Side-chain preferences of a nanobody against the tellurite resistance protein TerB

A tryptophan on one helix of the tellurite resistance protein TerB from Cytophagales marks the site studied here, where nonpolar side chains lie among glutamates and lysines. The binder is a nanobody of 126 residues, and both chains are numbered sequentially, without an antibody numbering scheme. All structures and outcomes are computed predictions, and none has been measured.

The target sequence, possibly one domain of the protein, is: MDSTTKKALLLLKSLIFHYHGLDEEEREMLEKTADSIQAKDEMEWANNFIAEDYLSAFKRSRQFLSKVFIRMNESDRVKYLMEVWEETHKKGYVTEMETTAILTLSKDWQVEKKFLERVKD

The starting nanobody, which serves as the first working design, is: QVQLVESGGGPVEAGGSLRLSCAASGRNFNLYAYAWFRQAPGKEREFLSVLASAFGKSSIADSVKGRFTMSRDPAKITVYLQMNGLKPEDTAVYYCAAFLASSDSDLTDEDEYDDWGQGTQVTVSS

The first variant, R27Y, replaces a CDR1 arginine that forms a salt bridge with target E86 and both packs against and hydrogen bonds to target H89. The swap may render the binder far less potent than the working design. The model cannot place the variant with confidence, so any explanation is tentative, but a rigid aromatic ring may not fit where the flexible arginine does.

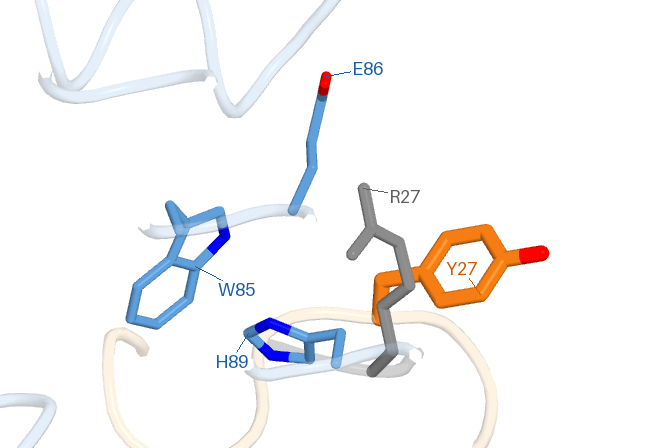
R27Y near target W85, E86 and H89, with the old side chain in gray, the new one in orange and target residues in blue. Throughout, dashed lines are the polar contacts of just the one model drawn; the text counts only contacts that most of the models share.

L31K alters the CDR1 leucine that rests on target W85, T99, L103 and V119. Placed in the working design, it shifts predicted binding very unfavorably. No reliable complex emerges, plausibly because burying a charge in this largely nonpolar patch is costly.

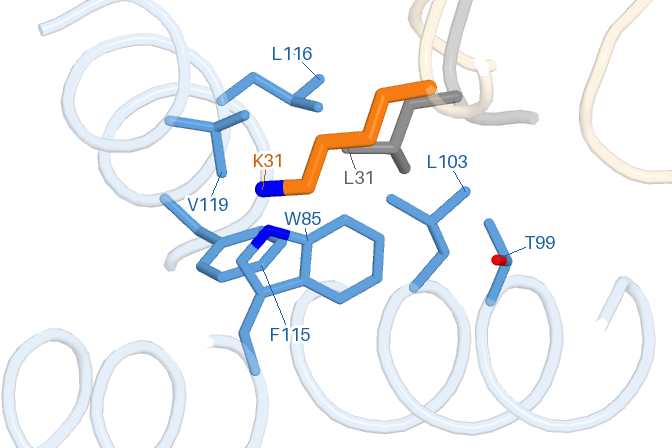
L31K laid onto the earlier design's pose, with target W85, T99, L103, F115, L116 and V119.

A54S adds a hydroxyl to a CDR2 residue whose backbone hydrogen bonds to target T100. Under this swap, the computed affinity hardly moves, and alanine is kept. Serine retains the bond, as expected of a main-chain interaction, and new packing of binder N28 on target W85 brings no evident benefit.

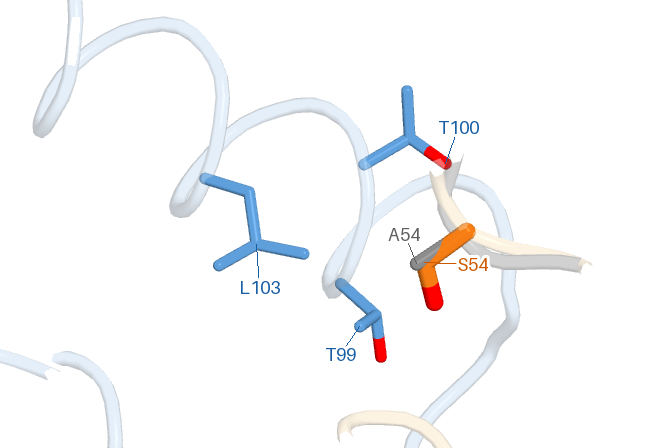
A54S beside target T99, T100 and L103.

L31T returns to the leucine that sits on the patch around target W85 and L103. The mutant is expected to bind far less avidly than the working design. Its position on the target is uncertain, and threonine is probably too short and polar to cover the patch.

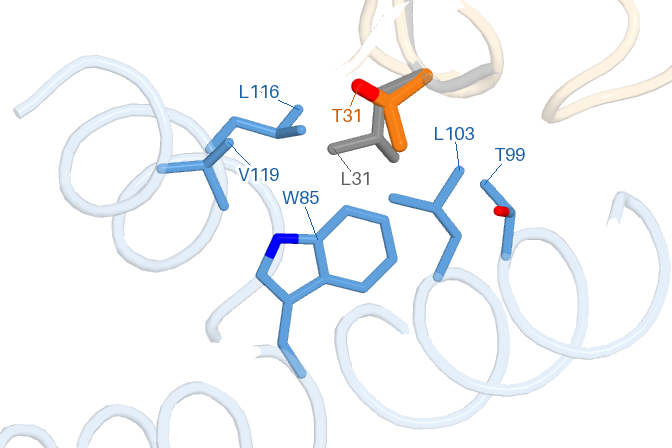
L31T laid onto the earlier design's pose, with target W85, T99, L103, L116 and V119.

L31I exchanges the same leucine, with its contacts to target W85, T99, L103 and V119, for an isomer. Predicted binding is enhanced, and the variant becomes the working design. Isoleucine keeps those contacts and also reaches target L116, while binder N28 now packs on target W85 and hydrogen bonds to H89. Together with the lysine and threonine results, this suggests that the patch needs a sizeable hydrocarbon side chain, and that isoleucine's shape suits it better.

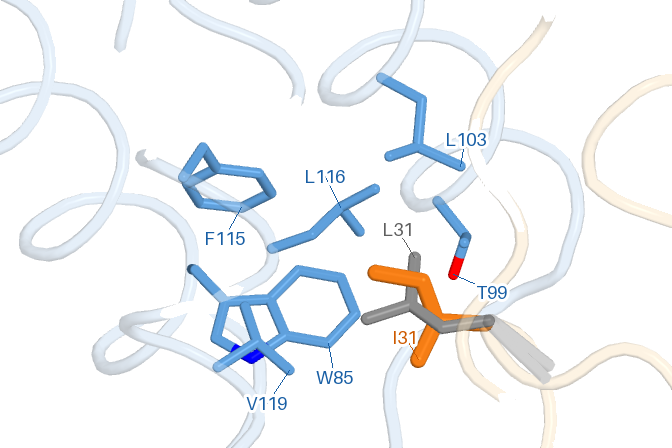
L31I among target W85, T99, L103, F115, L116 and V119.

S102I changes a CDR3 serine that lies against target K113. Given this swap, the model expects greatly diminished binding. The isoleucine packs on target E112 and L116 instead, and the salt bridge from binder D104 to target K113 disappears. The added bulk may displace the loop from its charged partners.

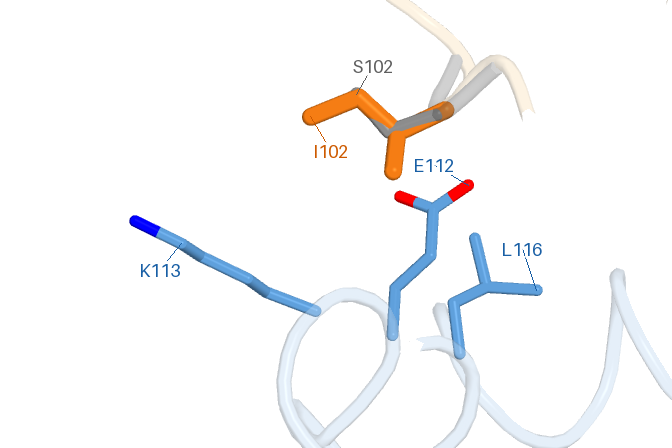
S102I with target E112, K113 and L116.

R27L removes the arginine that pairs with target E86 and leans on H89. The model suggests that it leaves the binder about as potent as the working design, and it is not adopted. Leucine only grazes target H89 and G92, and binder S103 loses a hydrogen bond to target K107. The E86 salt bridge thus appears dispensable, so its loss alone is unlikely to explain the tyrosine result.

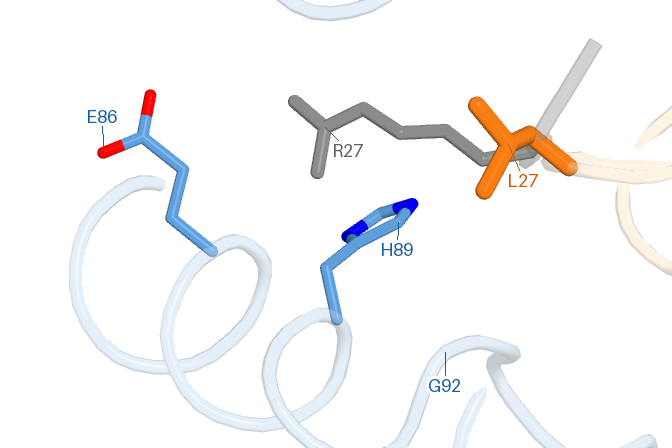
R27L near target E86, H89 and G92.

S103D concerns a CDR3 serine that packs on target K107 and hydrogen bonds to both K107 and E112, with a further bond from its backbone to E112. In the working design, this swap shifts computed binding sharply for the worse. The model settles on no dependable arrangement. Although aspartate could in principle pair with K107, it cannot ordinarily donate a side-chain hydrogen bond and would probably repel E112.

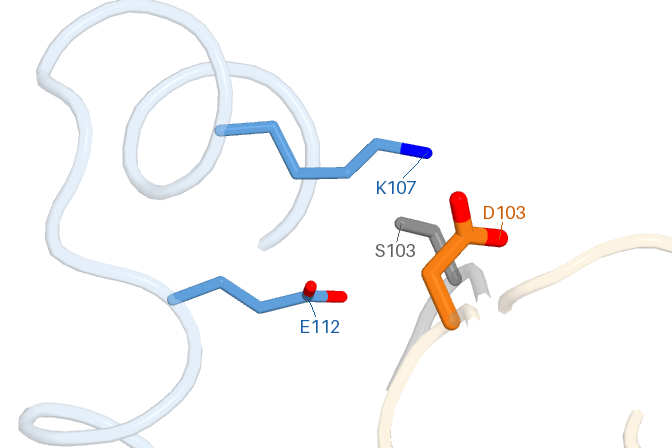
S103D with target K107 and E112.

A101P replaces a CDR3 alanine that only brushes target L116. Under this swap, the predicted affinity moves downward. Proline makes the same faint contact, but binder S103 stops packing on target K107, while binder F29 and F55 gain contacts with target Y93 and L116, respectively. Proline's constraint on the backbone may reshape the loop in a way that these gains do not repay.

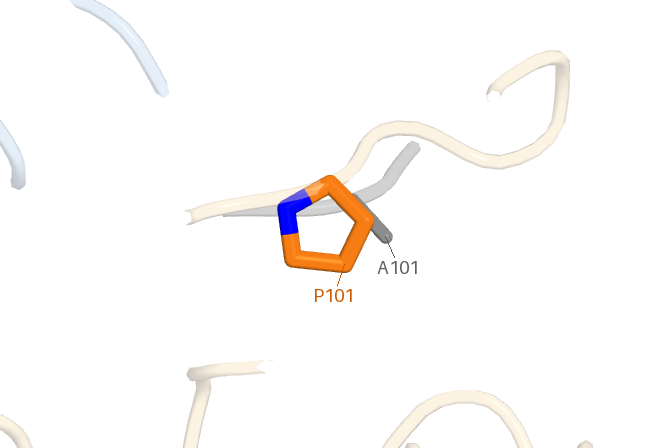
A101P, with no target residue close enough to be drawn.

S103A removes the hydroxyl from the serine bonded to target K107 and E112. According to the model, the mutant should bind much less avidly than the working design. No trustworthy complex is obtained. Since alanine adds neither bulk nor charge, the hydroxyl itself seems to matter.

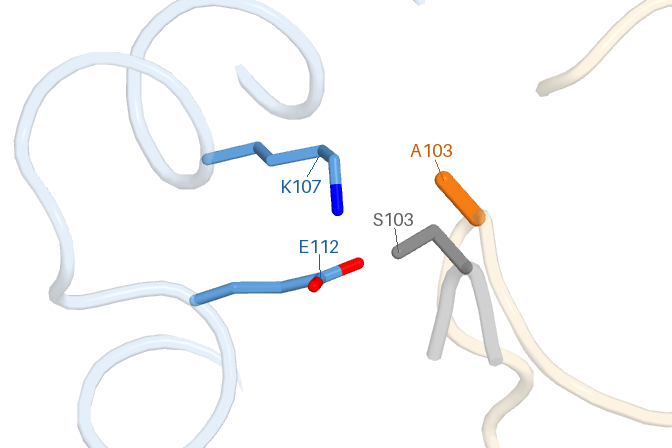
S103A with target K107 and E112.

L100V shortens a CDR3 leucine that packs against target V119 and K120. The variant's computed binding is diminished. Valine touches target L116 and K120 but no longer V119, and binder I31 loses its packing on target T99, L103 and L116. The longer leucine may therefore help to seat CDR1 on the nonpolar patch.

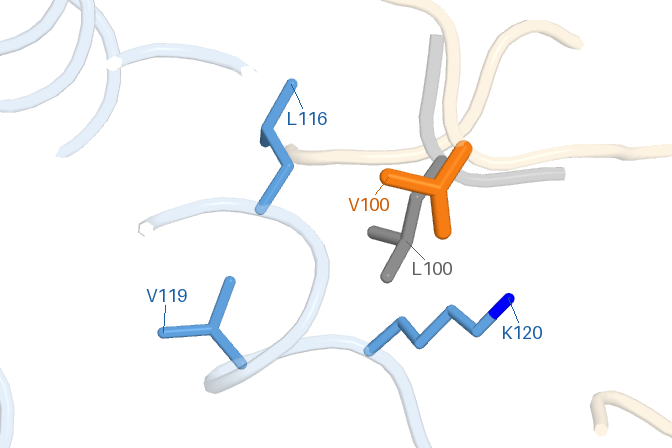
L100V with target L116, V119 and K120.

S103L puts a larger, nonpolar residue in place of the serine that engages target K107 and E112. Given this change, the model expects far weaker binding, and it again leaves the docking unresolved. Aspartate, alanine and leucine differ in size and charge but all lack a hydroxyl, which points to a need for a hydrogen-bond donor here.

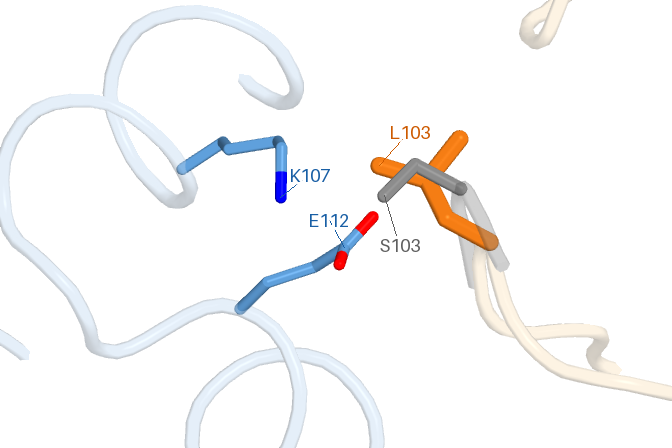
S103L with target K107 and E112.

R27I again replaces the arginine in contact with target E86 and H89. By prediction, it renders the binder less potent than the working design. Isoleucine makes only glancing contact with H89, much as leucine does, so the contacts do not explain why the two differ. Branching close to the backbone may suit this loop poorly.

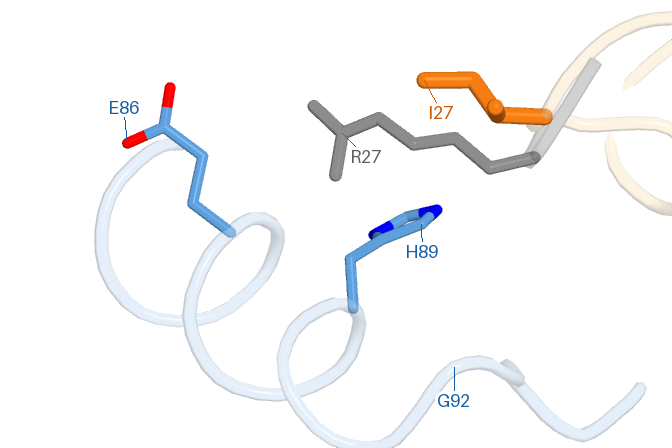
R27I near target E86, H89 and G92.

F55N alters a CDR2 phenylalanine that rests on target L103. Introduced into the working design, it shifts modelled binding unfavorably. Asparagine finds no lasting partner on the target, and the hydrogen bond from binder S103 to target K107 is lost. The short polar side chain probably cannot cover L103.

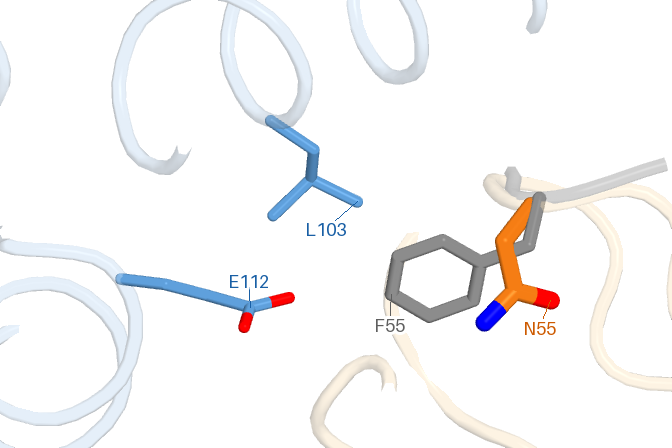
F55N near target L103 and E112.

F55R exchanges the same phenylalanine on target L103 for a long, positively charged residue. Under this swap, the predicted affinity moves upward, and the variant becomes the working design, now carrying L31I+F55R. Arginine still packs on L103 and adds a salt bridge to target E112, while binder A54 gains contact with target T99. Its hydrocarbon stem apparently stands in for the ring while its tip reaches a charge. Binder S103 loses its hydrogen bond to target K107 here too, suggesting that the serine's bond to E112 is the more important one.

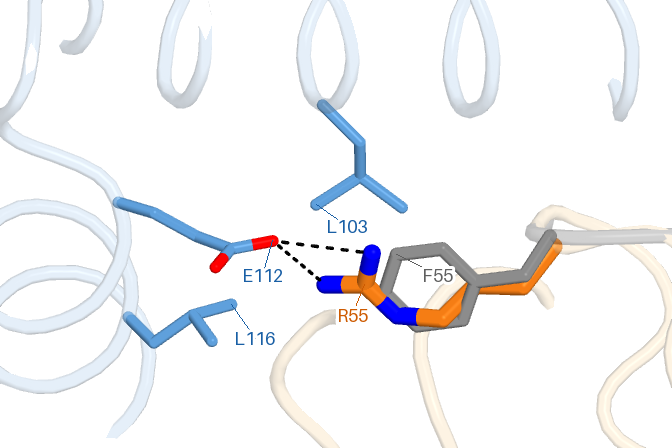
F55R with target L103, E112 and L116.

N30Y replaces a CDR1 asparagine that hydrogen bonds to the backbone of target V94 and packs on E96 and T99. The mutant is predicted to bind more avidly than the working design, and it is carried forward. Tyrosine gives up the hydrogen bond but lies across target T95, E96 and T99, while binder N28 and S102 gain packing on target H89 and E112, respectively. The broader contact likely outweighs the lost bond.

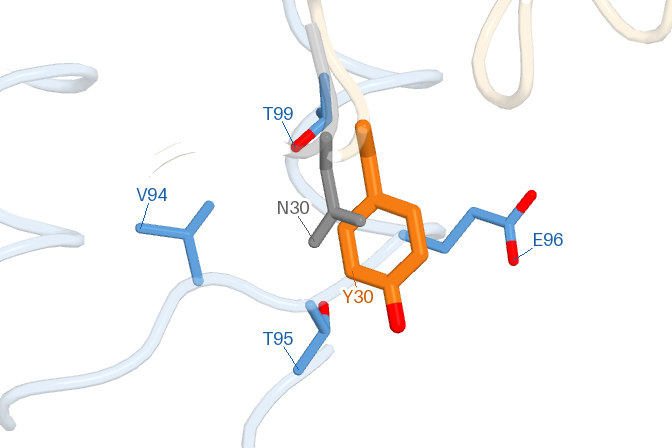
N30Y with target V94, T95, E96 and T99.

The best design overall is N30Y+L31I+F55R, which has a confidently modelled interface and is predicted to bind far better than the starting nanobody.

Its sequence is: QVQLVESGGGPVEAGGSLRLSCAASGRNFYIYAYAWFRQAPGKEREFLSVLASARGKSSIADSVKGRFTMSRDPAKITVYLQMNGLKPEDTAVYYCAAFLASSDSDLTDEDEYDDWGQGTQVTVSS

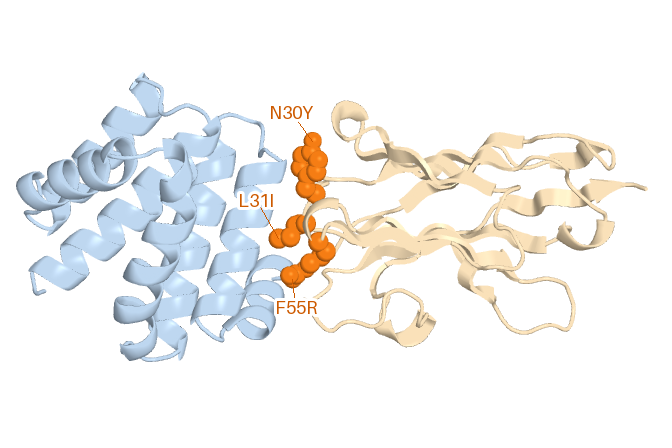
The whole final complex, with the target in pale blue, the binder in pale orange and the side chains that differ from the start as orange spheres.

Against this target, the predictions favor a nonpolar center with well-matched polar contacts around it. Binder position 31 does best with isoleucine on target W85, T99, L103, L116 and V119, and position 100 prefers leucine to valine beside target V119 and K120. Position 30 benefits from a tyrosine ring over target T95, E96 and T99, and position 55 from an arginine that spans target L103 and E112. Position 103 calls for serine, most likely for its hydrogen bond to target E112. Salt bridges from binder R72, D104 and D114 to target E96, K113 and K120, respectively, complete the modelled rim, although these binder residues are not varied.

There is some latitude at binder position 54, which accepts alanine or serine, and at position 27, which accepts arginine or leucine. The predictions argue against charged or short polar residues at 31, a short polar residue at 55, tyrosine or isoleucine at 27, proline at 101, a bulky branched residue at 102, and loss of the hydroxyl at 103.